User: A tryptophan stands out from a helix on my target, a 2Fe-2S ferredoxin-type domain-containing protein from Actinomycetota. How does this nanobody meet it?

Target: MSSMVRVTFDPPGLSVDVAPGTTILEAAWAAGVNILATCAGRGTCGNCAVRLLEGEPGRIRPTPKAVLLPKGMYLACLVEVETPITVRARHLVRLPGSSPQ

Starting nanobody: QVQLQESGGGLVQPGGSLRLSCAASGSSSTPTFMGWYRQAPGKQRELVAAILSNGLTNYADSVKGRFTISRDNAKNTVYLQMNSLKPEDTAVYYCTAGWIGLGRQYWGQGTQVTVSS

Folding the sequences together gives this model.
């Protein structure tokens, strides 16, 4: 489909094409990037924060208690992508049973 | 509360097919993400296929054209149809599901797939 949006995560250098309106967190899951997210999409904990490396944030879902972030950082659970972006996750979750061995 | 149960693994000859299933229980809502990872001995767990609730799919390059992910939202179940299996596909396959509203990803215990002549 010609309306897909590329979301790139650096690290680990993985990308996925998603429909506009998909959150960065959903894109991460679809790309195999496991971002820490503990606040049930409410935006109150900041653990799902990403740094915008390239592109623009899309639509940011309003929430009355969203945590304040440093400039250039956004909550993956609240940002709906509209145009291609590259982001760096603040915290990645180690996968169950995974080992770098 | 959330539990994921895989089924459908086993031993198959190269070129064969298997269909994996994974049902999610313990939540009244539909997962926003369901997917399959695999881990071969001595290797990192890797994404095999992902499907979002809007039907969008993503596949690892090594399985594109051979594997198909699908989901049945009424049953909170994800499937992986694996065709043209190769010895390199031998691994434990893990089901995963994520809910944006729960803010986390859940994992099954895994099912063994062995491709050997």
């Amino acid at each position: 489909m010609s309306s897909m949006v590329r979301v790139t995560f650096d690290p680990p250098g993985l990308s996925v094409d998603v429909a506009p309106g998909t959150t960065i967190l959903e894109a991460a899951w679809a790309a195999g990037v496991n971002i820490l997210a503990t606040c049930a999409g409410r935006g109150t904990c900041g653990n799902c924060a990403v740094r915008l490396l390239e592109g623009e944030p899309g639509r940011i879902r309003p929430t009355p208690k969203a945590v304040l972030l440093p400039k250039g950082m956004y909550l993956a659970c609240l940002v709906e992508v509209e145009t291609p972006i590259t982001v760096r996750a603040r915290h990645l979750v180690r996968l169950p049973g995974s080992s770098p061995q | 509360q959330v539990q994921l149960q895989e089924s459908g693994g086993g031993l198959v000859q190269p070129g064969g097919s298997l269909r994996l299933s994974c049902a999610a229980s313990g939540s009244s809502s539909t997962p926003t993400f369901m997917g399959w990872y695999r881990q071969a001995p001595g290797k990192q767990r890797e994404l095999v296929a992902a499907i979002l609730s809007n039907g969008l799919t993503n596949y690892a390059d090594s399985v594109k054209g051979r594997f198909t992910i699908s989901r049945d939202n009424a049953k909170n179940t994800v499937y992986l149809q694996m065709n043209s299996l190769k010895p390199e596909d031998t691994a434990v396959y893990y089901c995963t599901a994520g809910w944006i509203g729960l803010g986390r990803q859940y994992w099954g215990q895994g099912t063994q797939v062995t491709v050997s002549s």

Expert: The structures and binding outcomes here are all computed, with nothing measured. Numbering is sequential along each chain and follows no antibody scheme.

That tryptophan is target Trp29, and the binder rests Phe33 of CDR1 and Gln105 of CDR3 against it. CDR2 covers target Ala30 and the nearby Met4, Val16 and Val18, while the framework meets the target's tail from Leu95 to Gly97. This design is the first template, meaning the best so far, against which each mutant is compared.

User: In CDR3, Ile100 packs against target Leu25 and Cys77, and Gly101 grazes target Ala40. What does I100F+G101L do?

Expert: It is predicted to bind far more weakly, with no reliable docked structure. The added bulk may crowd the loop against the target, though either mutation could be responsible.

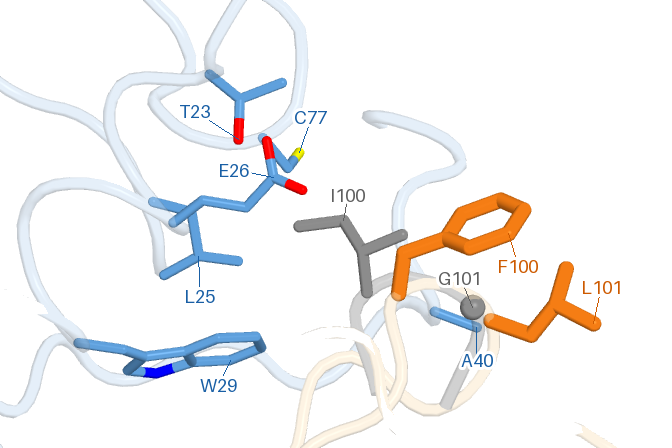
I100F+G101L overlaid on the template's pose near target Leu25, Ala40 and Cys77, with old side chains gray, new ones orange and target residues blue. The close-ups each come from a single predicted structure, whose polar contacts are dashed; the text goes by what most predictions agree on, which may be fewer bonds.

User: What about L52Y+N54H+L56F+G98L? In CDR2, Leu52 lies on target Ala30, Leu56 lies on Met4 and Val18, and Asn54 skims Ala19 and Thr22. Gly98 in CDR3 brushes target Trp29.

Expert: Predicted affinity falls sharply, and the complex has no dependable arrangement. Every replacement is larger, so a snug fit over the helix may be lost.

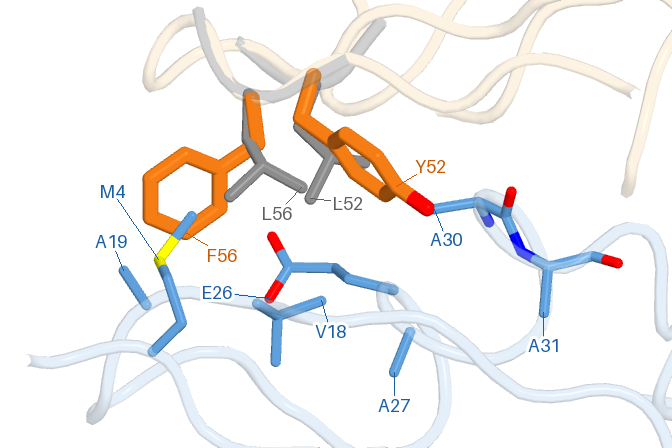
L52Y and L56F overlaid on the template's pose beside target Met4, Val18 and Ala30.

User: L56M+L102M replaces the leucine on target Met4 and Val18, along with a CDR3 leucine at the edge of target Ala40. Does that matter?

Expert: Predicted binding is essentially unchanged, and the template stays. Met56 keeps Val18 but no longer packs on Met4, while Met102 still only grazes Ala40. Methionine is flexible and similarly hydrophobic, which probably makes it a passable substitute.

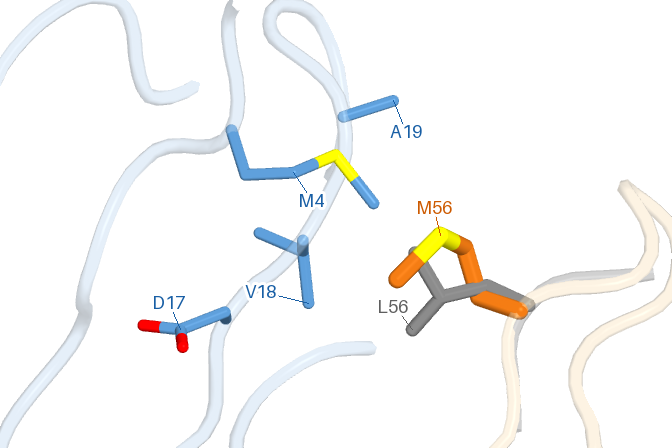
L56M beside target Met4 and Val18.

User: Binder Gly98 and Leu102 make only glancing contact, with target Trp29 and Ala40 respectively. How does G98D+L102T fare?

Expert: The pair is predicted to be very harmful, leaving the binder without a clear placement. Such light contacts explain little, but a charged side chain beside the tryptophan ring could be hard to accommodate.

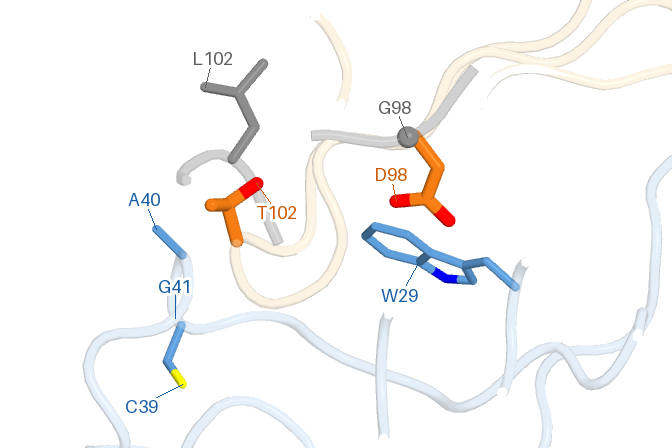
G98D+L102T overlaid on the template's pose near target Trp29 and Ala40.

User: Take F33L+A50R+L52S+G98N. Phe33 packs on target Trp29, Gly98 brushes it, and Ala50 and Leu52 cover target Ala30.

Expert: Predicted binding is greatly reduced, and no convincing complex forms. The mutant removes an aromatic partner for Trp29 and puts polar groups over the methyl group of Ala30, and either could be costly.

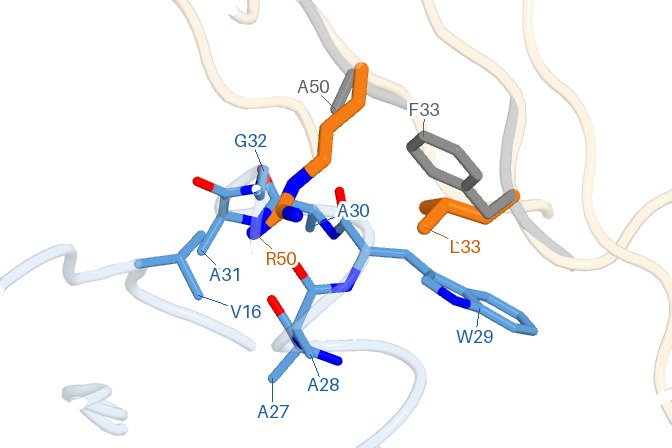
A50R and F33L overlaid on the template's pose around target Trp29 and Ala30.

User: And G98S+I100F+G101L+Q105M? It repeats the earlier pair near target Leu25, Cys77 and Ala40, and also replaces Gly98, beside Trp29, and Gln105, which packs on Trp29 and hydrogen-bonds to target Asn34.

Expert: This mutant is predicted to bind much more weakly, and its position is unresolved. Methionine cannot replace the amide's hydrogen bonding, but I100F+G101L already does badly alone, so little can be said about the additions.

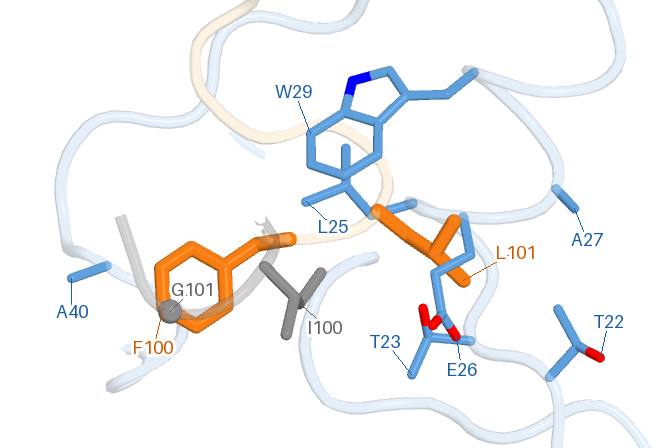
I100F and G101L overlaid on the template's pose near target Leu25, Trp29 and Ala40.

User: F33W+A50V+L52S+R104T alters the binder residues on target Trp29 and Ala30, plus a CDR3 arginine that skims Trp29 and Ala37. What happens?

Expert: Predicted affinity drops steeply, with no trustworthy binding mode. Enlarging positions 33 and 50 while shrinking 52 may spoil the surface that cradles the helix.

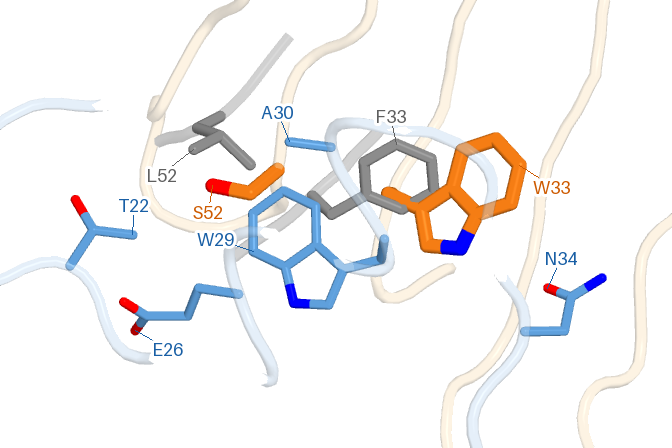
F33W and L52S near target Trp29 and Ala30.

User: Binder Asn58 packs on target Val16 and hydrogen-bonds to the backbone of Ala30. What if it changes along with Ile100, on target Leu25 and Cys77, in N58L+I100K?

Expert: Binding is predicted to be much weaker, and the docking is uncertain. Leucine cannot make that hydrogen bond, and lysine brings a long, charged chain near target Arg61. Both are plausible causes.

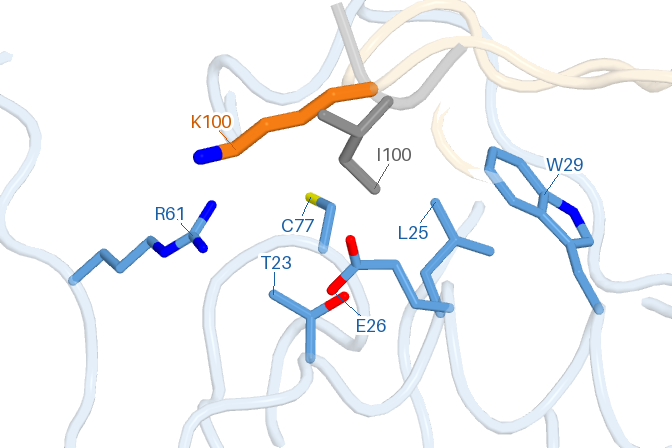
I100K overlaid on the template's pose among target Leu25, Glu26, Arg61 and Cys77.

User: How about L56R+I100V, replacing the leucine on target Met4 and Val18 and the isoleucine on Leu25 and Cys77?

Expert: These mutations are predicted to be strongly harmful together, and no firm pose emerges. Arginine's charge seems ill suited to the greasy Met4 and Val18 patch, though the shorter valine may also contribute.

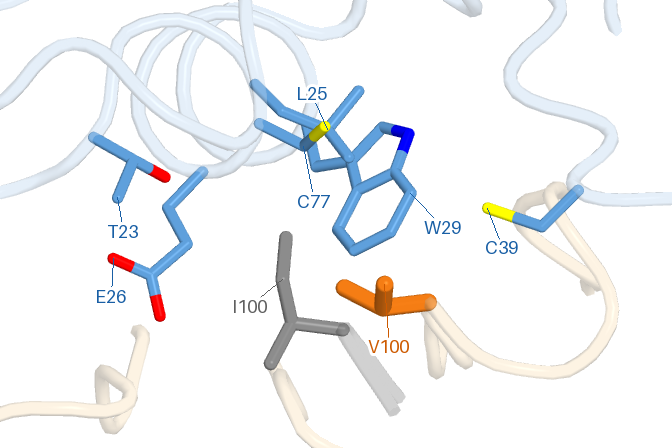
I100V near target Leu25 and Cys77.

User: Thr32 in CDR1 lightly touches target Glu26 and Trp29, and Gly103 in CDR3 skims target Ala37, Thr38 and Ala40. What comes of T32P+G103S?

Expert: It is predicted to bind more tightly and becomes the template. Pro32 packs on target Glu26, as Ile100 now does too. Ser103 lightly touches target Leu25, Ala37, Thr38, Cys39 and Cys77. Both mutations restrict backbone freedom, which may help settle the loops, but their effects cannot be separated.

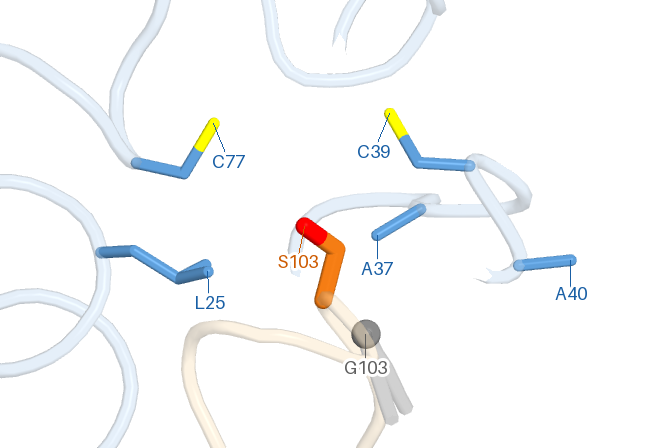
G103S among target Leu25, Ala37, Cys39 and Cys77.

User: On that template, consider A50G+L56W+I100L+S103L. Ala50 sits on target Ala30, Leu56 on Met4 and Val18, and Ile100 on Leu25, Glu26 and Trp29, while Ser103 has those light contacts.

Expert: Predicted affinity falls a long way. Trp56 and Leu100 keep their predecessors' partners, and Leu103 packs on target Cys77. However, Gly50 has no steady contact, and binder Gln105 loses its hydrogen bond to target Asn34. Those losses may outweigh the extra hydrophobic bulk.

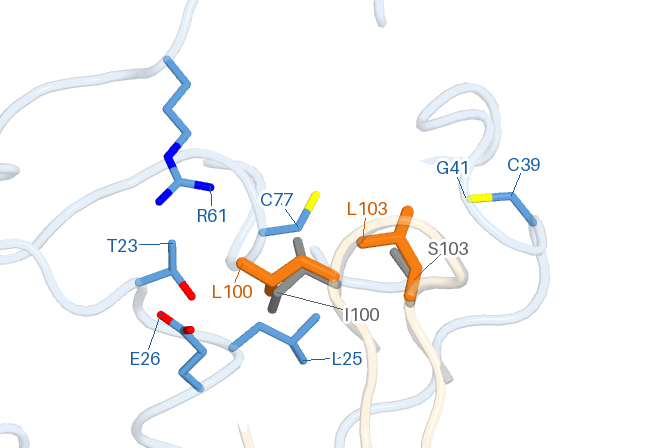
I100L and S103L near target Leu25, Glu26 and Cys77.

User: What does L56I+W99Y do? Leu56 still lies on target Met4 and Val18, and Trp99 in CDR3 just reaches target Trp29.

Expert: Predicted binding is improved, so both mutations enter the template. Ile56 and Tyr99 touch the same target residues as before, and the contacts do not explain the gain. Isoleucine's branching may simply fit the patch better.

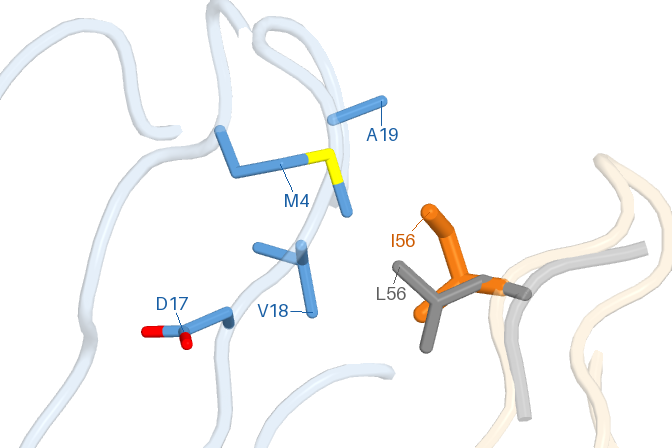
L56I against target Met4 and Val18.

User: Binder Gly101 now grazes target Ala40 and Gly41, and Arg104 grazes Trp29. What is expected of G101A+R104P?

Expert: A large fall in predicted affinity, with no well-defined complex. Neither residue makes much contact, so the cause may be loop shape. Proline restricts the backbone and removes its amide hydrogen, here right beside binder Gln105.

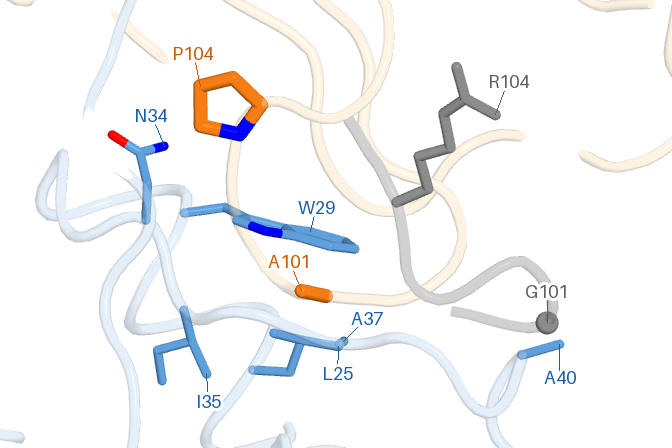
G101A+R104P overlaid on the template's pose near target Trp29, Asn34 and Ala40.

User: N58Y+I100Y replaces the asparagine on target Val16 and the Ala30 backbone, and the isoleucine on Leu25, Glu26 and Trp29. How do tyrosines do there?

Expert: The mutant is predicted to bind far more weakly and cannot be placed with confidence. Tyr58 probably cannot reproduce the short amide's hydrogen bond, and a ring may be too large at 100.

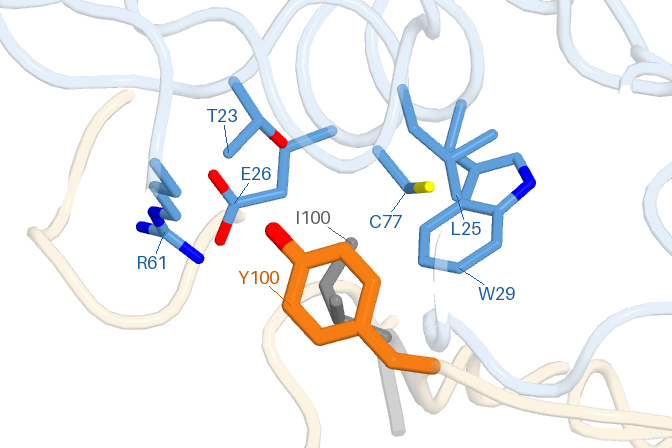
I100Y overlaid on the template's pose near target Leu25, Glu26 and Trp29.

User: In the current template, Leu102 brushes target Ala40, while Ser103 packs on Ala40 and hydrogen-bonds to the Gly41 backbone. What about L102K+S103T?

Expert: The pair is predicted to be harmless but no real help, so it is not kept. Lys102 skims Ala40 and Gly41, and Thr103 packs on target Ala37 without the serine's hydrogen bond. This edge of the interface seems able to trade one small contact for another.

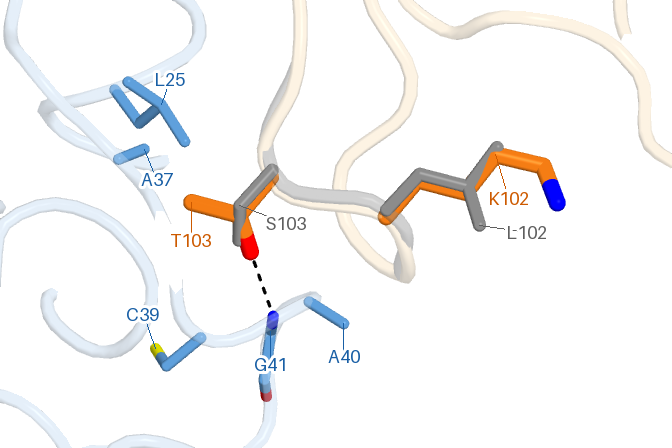
L102K+S103T beside target Ala37, Ala40 and Gly41.

User: Next is F33K+L52F+N54F+L102I. Phe33 now packs on target Trp29 and Ala30, and Leu52 on Ala30. Asn54 skims target Ala19 and Thr22, and Leu102 skims Ala40.

Expert: Predicted binding is severely reduced, with no credible docking. Lysine takes the aromatic ring away from Trp29, and the new phenylalanines may overfill the space under CDR2.

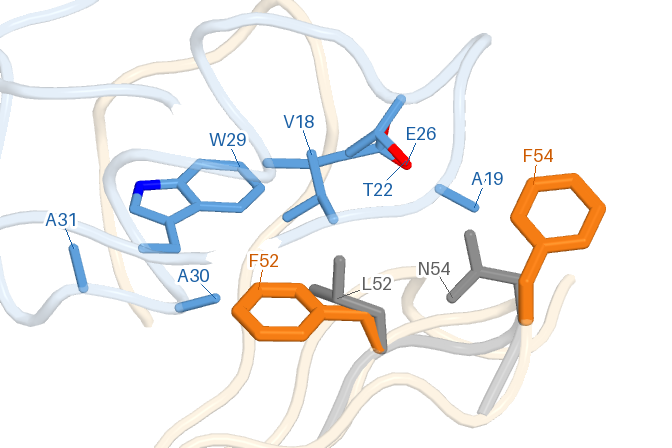
L52F and N54F overlaid on the template's pose near target Ala19, Thr22 and Ala30.

User: And F33Y+L52T+L102I+S103A? Phe33 and Leu52 hold target Trp29 and Ala30 between them, Leu102 brushes Ala40, and Ser103 packs on Ala40 and bonds to the Gly41 backbone.

Expert: This too is predicted to be very harmful, and the binder finds no reliable position. Ala103 cannot make the serine's hydrogen bond, but Thr103 loses it without harm. The added polarity at 33 and 52, over a nonpolar helix face, is a likelier cause.

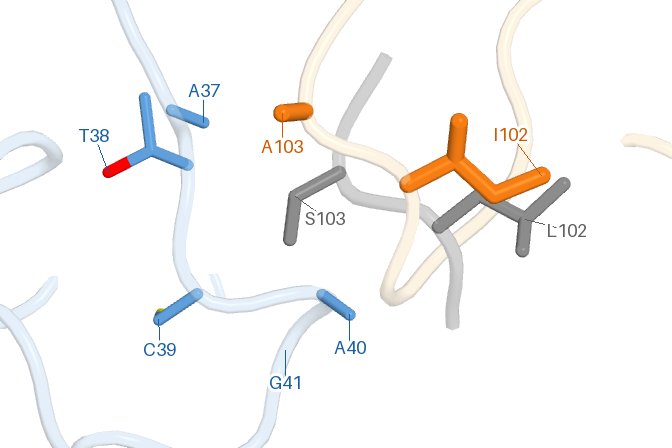
S103A and L102I overlaid on the template's pose near target Ala40 and Gly41.

User: What happens with P32S+Y99I+I100N+G101Y? Pro32 packs on target Glu26, and Ile100 on Leu25, Glu26 and Trp29. Tyr99 grazes target Trp29, and Gly101 grazes Ala40 and Gly41.

Expert: Predicted affinity rises, and this becomes the template. Asn100 hydrogen-bonds to target Thr23 and the backbone of Cys77, packing against both and against Glu26. Ser32, Ile99 and Tyr101 keep their predecessors' contacts, while binder Phe33 no longer packs on Ala30.

A short amide pairing with polar groups is an attractive explanation, though no mutant isolates it. Tyr101 also shows that glycine is not required there, so the earlier losses involving 101 cannot be put down to size alone.

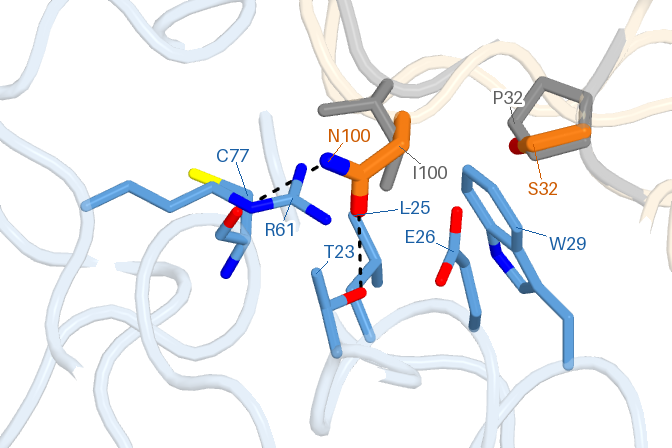
I100N and P32S near target Thr23, Glu26 and Cys77.

User: Which design comes out best overall?

Expert: That one, which is predicted to bind far more tightly than the start and has a confidently modelled interface. It carries T32S+L56I+W99I+I100N+G101Y+G103S relative to the starting nanobody.

Final nanobody: QVQLQESGGGLVQPGGSLRLSCAASGSSSTPSFMGWYRQAPGKQRELVAAILSNGITNYADSVKGRFTISRDNAKNTVYLQMNSLKPEDTAVYYCTAGINYLSRQYWGQGTQVTVSS

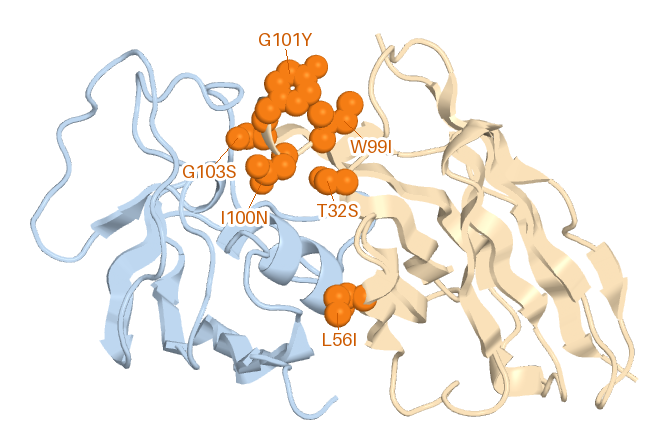
The whole final complex, with the target pale blue, the binder pale orange and side chains that differ from the start as orange spheres.

User: So what does this target want from a binder?

Expert: The predictions favor a close, mostly nonpolar fit over the target's helix. Binder Phe33 rests on Trp29, and small Ala50 and aliphatic Leu52 cover Ala30. Beside them, target Met4, Val18 and Ala19 suit a medium hydrophobic side chain such as Ile56.

Around that core, the favored design uses neutral amides. Asn54 hydrogen-bonds to target Thr22, Asn58 to the Ala30 backbone, Asn100 to Thr23 and the Cys77 backbone, and Gln105 to Trp29 and Asn34. The framework, which no mutant alters, holds the tail: Tyr37, Arg45 and Trp107 pack on target Leu95, while Arg45 and Gln39 bond to the backbone of Pro96 and Gly97.

Binder positions 32, 99, 101, 102 and 103 accept some variety. The predictions argue against replacing Phe33, Ala50, Leu52, Asn58, Gly98 or Arg104, and against rings or positive charges at 56 or 100. Each of those warnings rests on combined mutations, so none is established for a single position.